# Reading the interface of a minibinder against a PsbP domain protein

The target is a PsbP C-terminal domain-containing protein from Bacteroidota, and the starting design is a helical minibinder of 67 residues.

Target sequence: MLKIKSAIPNMLIVLALTCLAADKPKLVKTKVNDQITVSIPQGWRPMDAMDFTQRYPSVRAPLAAYTNEDRIVDFSVNISATRWPDTNHELAKEFFKASLMNTFDRVDMIQEGVQEINKKKFIYFEFESKISGNRQQEGFQDPIMRYTYIQYLLEPGRTLVFSFNCPRRVKDQWQETARTMMKAIKVK

Starting design: MSEEDLKDVMELAKRLQNKGFDVEKYLEEHKDNEAVKEFYEAFKEMPGFPDEIFIGYPFRKFLELLQ

Predicted complex (target, then binder):
């Protein structure tokens, strides 16, 4: 009787710990191309053309983009033809920060800097943002509040941009995964 | 680009981070510094961030000055 009572509580403790661990997605190493490998949560999928049109109305499609099943969390890899002939990470960081600070109505910076990941220097920003909604139009527009972790890799002849983005309401669920994904980037 | 030119460009980059910055006054004060002018022209061409994942913008004129 005592051993049976102990086994039941231990099983419940193990189940509880297993359930907490199962909430964290497993990452799958994913080759974007011969030079770029990223880590993408299991069960995510590449974005299709409609996802691109609605989310990335830029002149140039991303090199790769992935989204979760609900299509509200995404990770993308972009390549820019713009380059910095002498790598000046501090000037580049201030330039990118100026663009960021001017895009959103509010930016709450969590961290910023230059970090080395797999022998490459990345300029990084992790932040929450707000774009105010229009309250006077029919069909009410709520404010857009997002969490973003973005990194820039300055290379000869190109700039690579890696971005994780989700609604702020799910930031607590995804923030540690985003940080792990950003630190797992490999560029040859 | 000279060290003096770079200092003025770095200062511009930092001040552009503030929404109340009077950029026209700064440009006038540094009208003889071509790097400041070209940096600002490159900054104005940067794509907006709200749909923002891709950064592809021409820096051609500014990049020439870096050489």

The binder lays helices 1 and 3 and nearby loops against the target helix running from E90 to T103. All structures are computed, and each effect reflects a model's assessment of the predicted interface, not a measurement. Each round makes one mutation in the template, the best design so far, and the mutation is carried forward only where stated.

## Helix 1 and the loop before helix 4

Binder K14, in helix 1, rests against target E94. What does K14R do?

The variant is far less likely to bind, by the model, and cannot be placed reliably on the target. Arginine keeps the positive charge, so charge alone seems insufficient here.

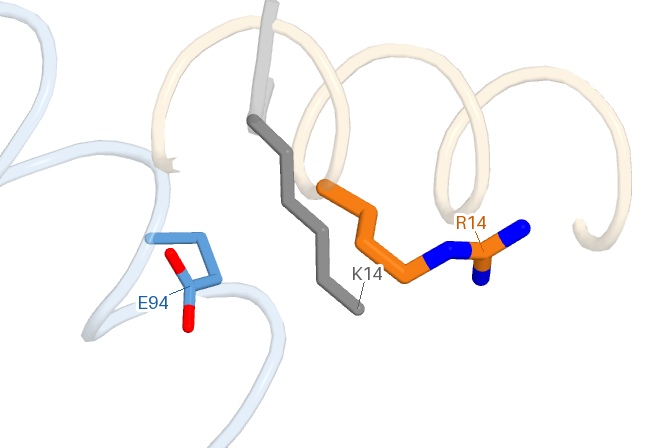
K14R beside target E94, with the old side chain gray, the new one orange and the target blue. The close-ups each come from a single predicted structure, whose polar contacts are dashed; some don't hold up in repeat predictions, and the text doesn't count them.

In the loop before helix 4, binder I53 touches target Y56. How does I53Y fare?

Predicted binding is about the same. The binder shifts and the tyrosine meets target V59, perhaps trading one nonpolar contact for a comparable one.

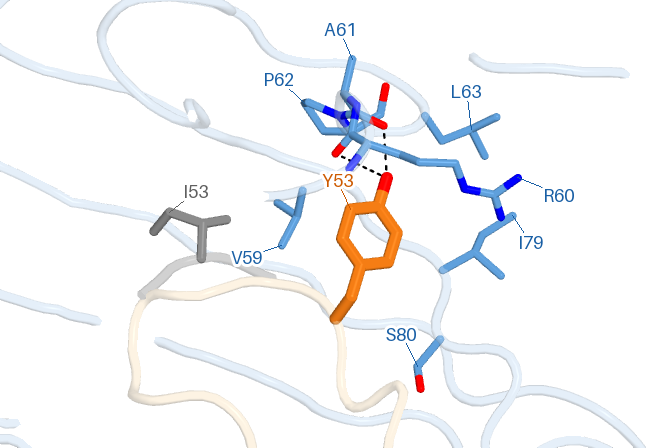
I53Y with nearby target residues, including V59, R60 and I79.

Back at binder K14, beside target E94, what follows from K14S?

The design is predicted to bind far more weakly, and its placement is uncertain. Since serine and arginine both fall short, lysine's particular combination of reach, shape and charge may matter.

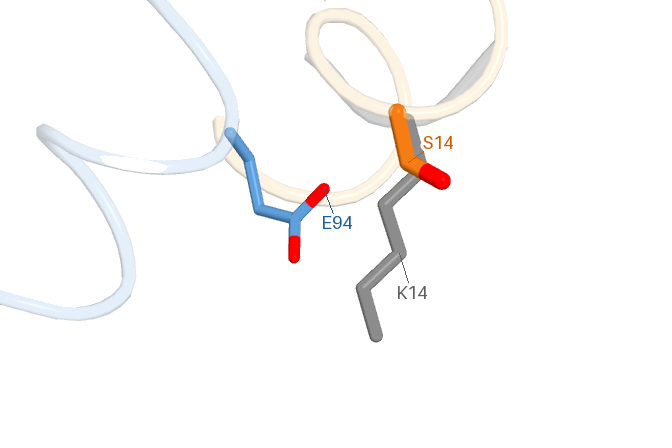
K14S beside target E94.

## Helix 4

Binder F62 has no consistent partner on the target. Does F62R matter?

It does: the variant is predicted to bind more tightly and becomes the template. R62 also lacks a steady contact, but the binder moves, its K19 reaching target D105 and its F49 leaving target L100. A charged group may suit this spot better than a hydrophobic ring, though the contacts do not explain the gain.

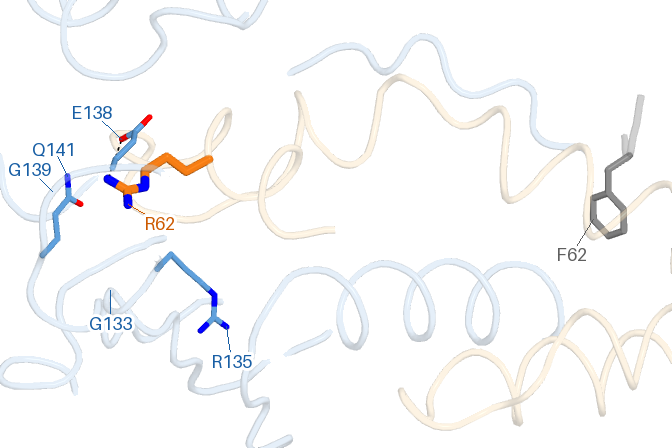
F62R near target G133, R135, E138 and Q141.

Neighboring binder K61 likewise holds no lasting contact. What is expected of K61Y?

Binding becomes less likely, by the model. The tyrosine finds target I144, while binder I55, Y57 and F59 reach target S76, R146 and P57, respectively. These additions presumably come with a less favorable overall fit.

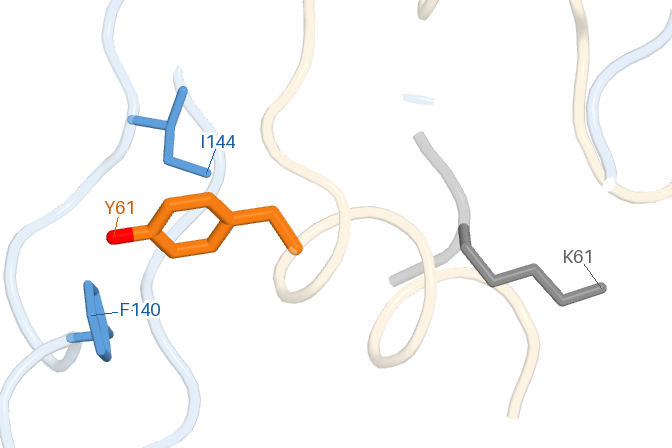
K61Y with target F140 and I144.

Binder L66, near the chain's end, makes no regular contact either. What happens with L66W?

The prediction hardly changes. Binder P50 and I53 settle against target T103 and I150, but the tryptophan finds no partner, which may be why its bulk is tolerated.

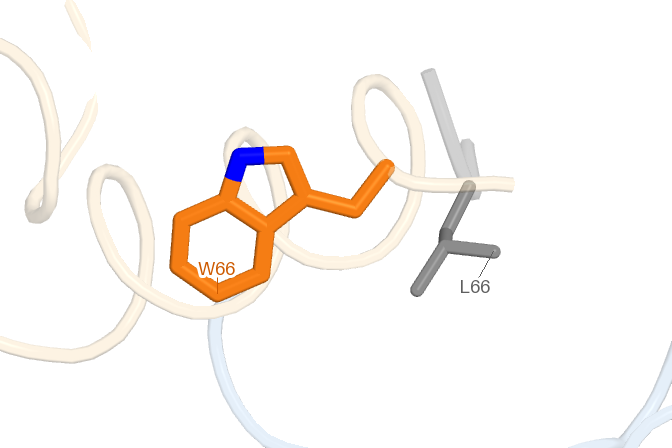
L66W, with no target residue close enough to show.

## Helix 1 and the loop after it

With R62 in the template, binder K14 still lies against target E94. How does K14R fare in this setting?

Once again, predicted binding is far weaker. This time the arginine does touch target E94, but binder M10 loses its contact with that residue. The broader guanidinium group may disturb how helix 1 sits.

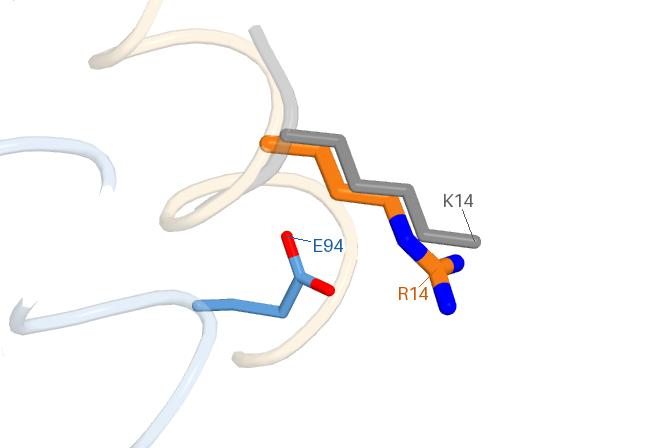
K14R and target E94.

Binder K19 hydrogen-bonds to the backbone of target M101 and F104 and touches target D105. What does K19Y bring?

The model makes this variant less likely to bind. Tyrosine keeps none of those contacts, although binder M46 gains target F96. A flexible, positive side chain probably suits the carbonyls at the end of the target helix better than a rigid ring.

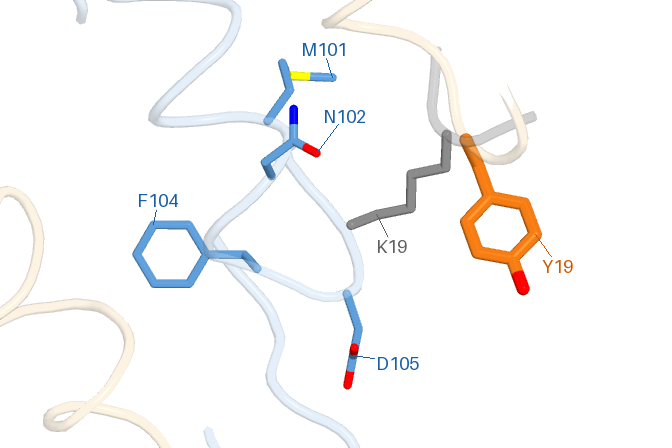
K19Y with target M101, N102, F104 and D105.

## Helix 4 and its approach

Binder I55, in the loop, leans on target F104. What is the effect of its isomer, in I55L?

Weaker binding is predicted. The leucine lies against target F96, S99 and L100 and makes a backbone hydrogen bond to target Y152. Meanwhile binder M10 leaves target E94, and binder Q17 and K19 lose their bonds to the backbone of target E94 and M101. The loop's new seat seems to come at the expense of helix 1.

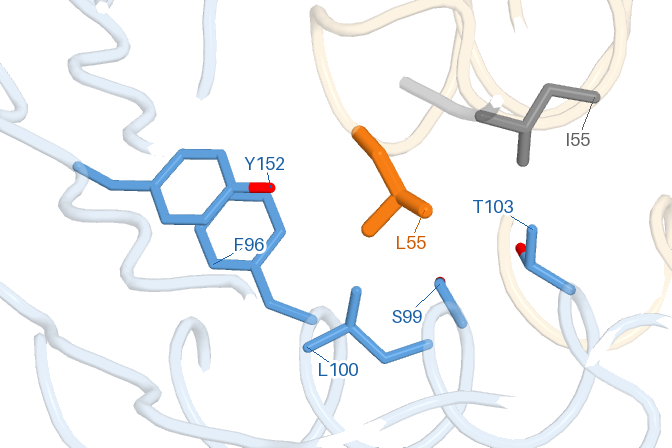
I55L among target F96, S99, L100, T103 and Y152.

Binder L63 does not steadily engage the target. Where does L63F lead?

It leads to a design less likely to bind, by the model. The ring meets target F104, R146 and N165, and binder R60 gains a salt bridge with target D105 and a contact with target I131. These gains leave the decline unexplained.

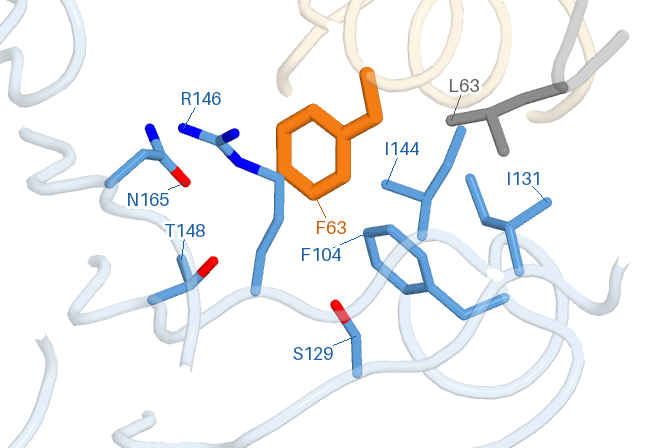
L63F with target residues including F104, R146 and N165.

Binder Y57 sits against target R55. What comes of introducing an acid with Y57D?

The variant is about as likely to bind as the template, by the model. Aspartate forms no lasting pair with target R55, while binder P50 picks up target T103. The ring's contact appears dispensable in this template.

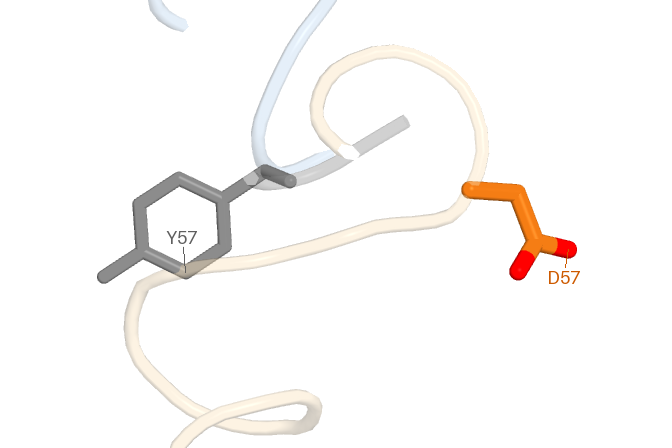
Y57D, with no target residue within drawing range.

## Helix 3

Binder F39 nestles among target W84, L91 and F95. How does F39W turn out?

Binding is predicted to be far weaker, and no dependable arrangement of the complex emerges. The larger indole may not fit this hydrophobic patch.

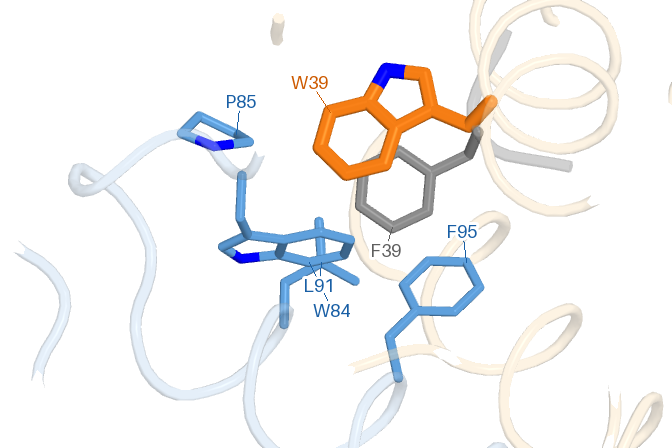
F39W with target W84, P85, L91 and F95.

And F39Y, which adds a hydroxyl to the ring facing that same patch?

This variant too is far less likely to bind, by the model, which cannot position it with confidence. Burying a hydroxyl is costly, and the two rounds together suggest a snug, nonpolar site sized for phenylalanine.

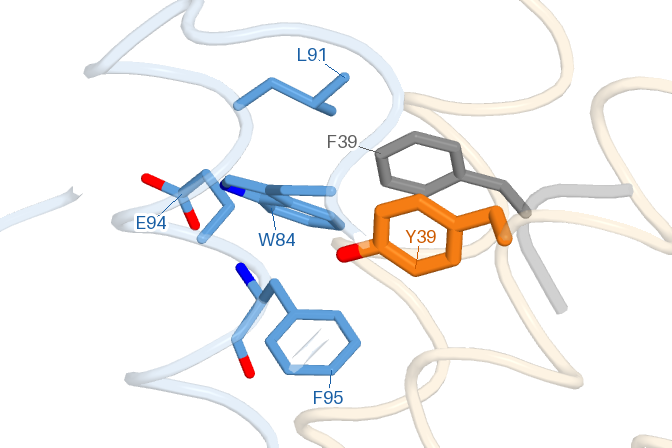
F39Y with target W84, L91, E94 and F95.

## Toward the ends of the chain

Binder R62 has no steady target partner in the template. What does removing its charge with R62Q do?

Predicted binding weakens sharply. Glutamine finds no partner either. Binder R60 gains target Q141, but binder Q17 loses its bond to the backbone of target E94, and binder K19 lets go of target M101 and D105. Arginine outperforms both phenylalanine and glutamine, so its charge may help orient the binder.

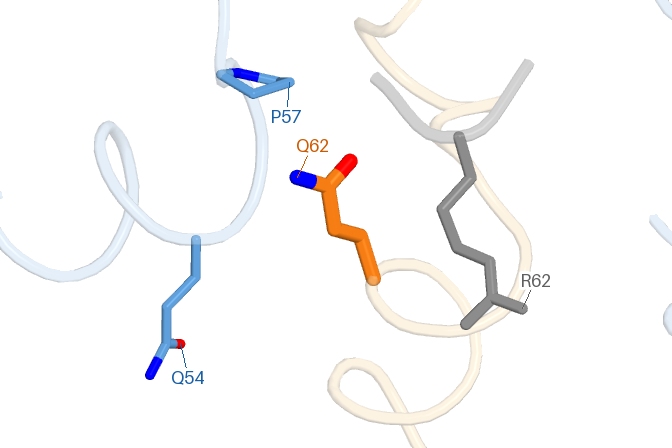
R62Q near target Q54 and P57.

At the other end, binder M1 also has no persistent contact. Does M1Q make a difference?

By the model, it makes binding far less likely. The glutamine stays unengaged, binder R62 meets target R55, and the same Q17 and K19 contacts vanish as in the previous round. Those losses may contribute, but why this mutation causes them is unclear.

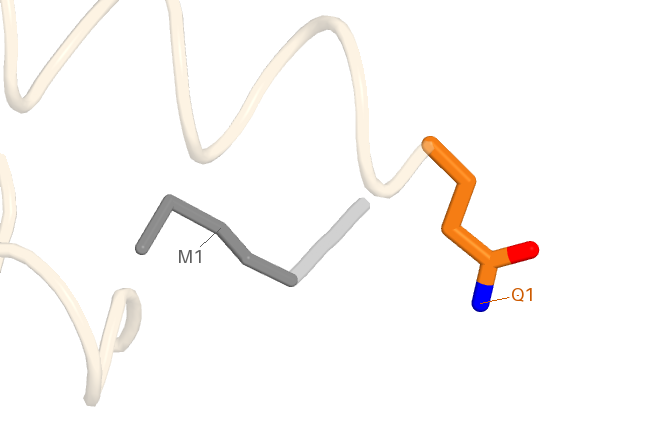
M1Q, with no target residue near enough to appear.

## The end of helix 1

Binder Q17 hydrogen-bonds to both the backbone and side chain of target E94 and lies along target K97, A98 and M101. What follows from Q17G?

The design is predicted to bind more weakly. Glycine only grazes target A98, M101 and N102, and binder K19 leaves target D105. New contacts from binder M46 and Y57 to target F96 and I131 apparently cannot replace the hydrogen bonds, and glycine may also loosen the helix.

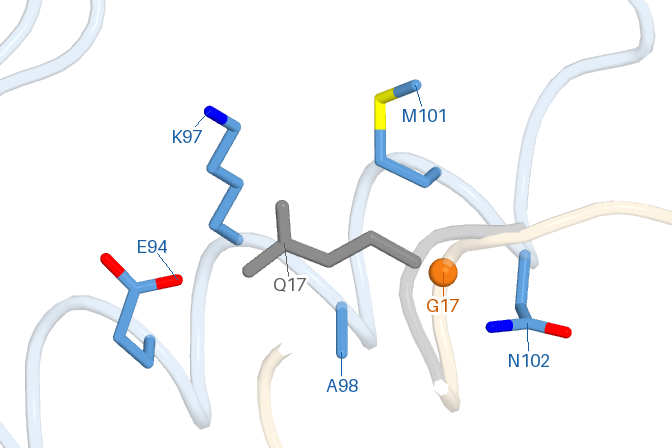
Q17G with target E94, K97, A98, M101 and N102.

## The loop after helix 3

Binder D51 just brushes target S58 and V59. How does D51M fare?

It is predicted to bind far more tightly and becomes the template. Methionine rests on target T103, and the binder resettles, bringing its V9 and L12 onto target F95 and its F39 onto target P85. Binder K14 leaves target E94, and binder K19 releases target M101 and D105. Replacing a little-used charge with a nonpolar chain plausibly allows hydrophobic packing that outweighs those losses.

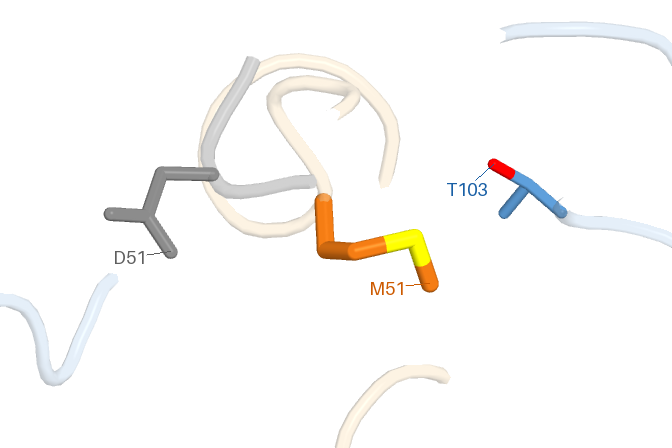
D51M beside target T103.

Nearby, binder F49 lies against target L100, T103 and F104. What does F49W do?

The variant is far less likely to bind, by the model. Tryptophan sits at target N78 instead. Binder F43 gains target N102, but binder L12, F39 and A42 lose target F95, D86 and W84, respectively. The indole is probably too large for the original site.

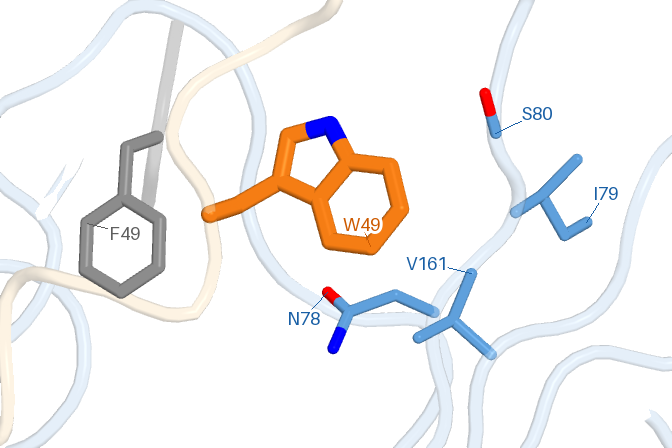
F49W with target N78, I79, S80 and V161.

## The whole interface

The best design carries F62R and D51M and is predicted to bind far more tightly than the start, with a confidently modelled interface.

Final design: MSEEDLKDVMELAKRLQNKGFDVEKYLEEHKDNEAVKEFYEAFKEMPGFPMEIFIGYPFRKRLELLQ

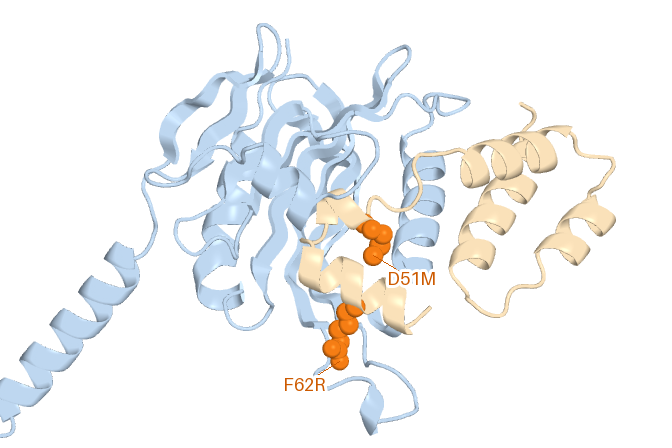
The final complex, with the target pale blue, the binder pale orange and the side chains changed by F62R and D51M as orange spheres.

The predictions favor nonpolar cover for target W84, L91 and F95, supplied by binder F39 with help from V9, L12, L16 and F43. Farther along, binder F49 covers target L100, T103 and F104, with binder M51 also on T103. Positions 39 and 49 favor phenylalanine over the larger rings tried, and position 51 favors methionine over aspartate.

Around this core, the model prefers glutamine at binder position 17 to hydrogen-bond with target E94, and lysine at 19 to reach the backbone of target F104. It also prefers arginine at 62, which in the final complex bonds to the backbone of target D142. Lysine is favored at 14, though it was tested only before D51M removed its contact.

The predictions argue against enlarging the core rings, stripping those polar side chains, or adding aromatics at binder positions 61 and 63. Extra contacts alone do not promise tighter predicted binding, and even a residue with none, such as binder M1, may be costly to change.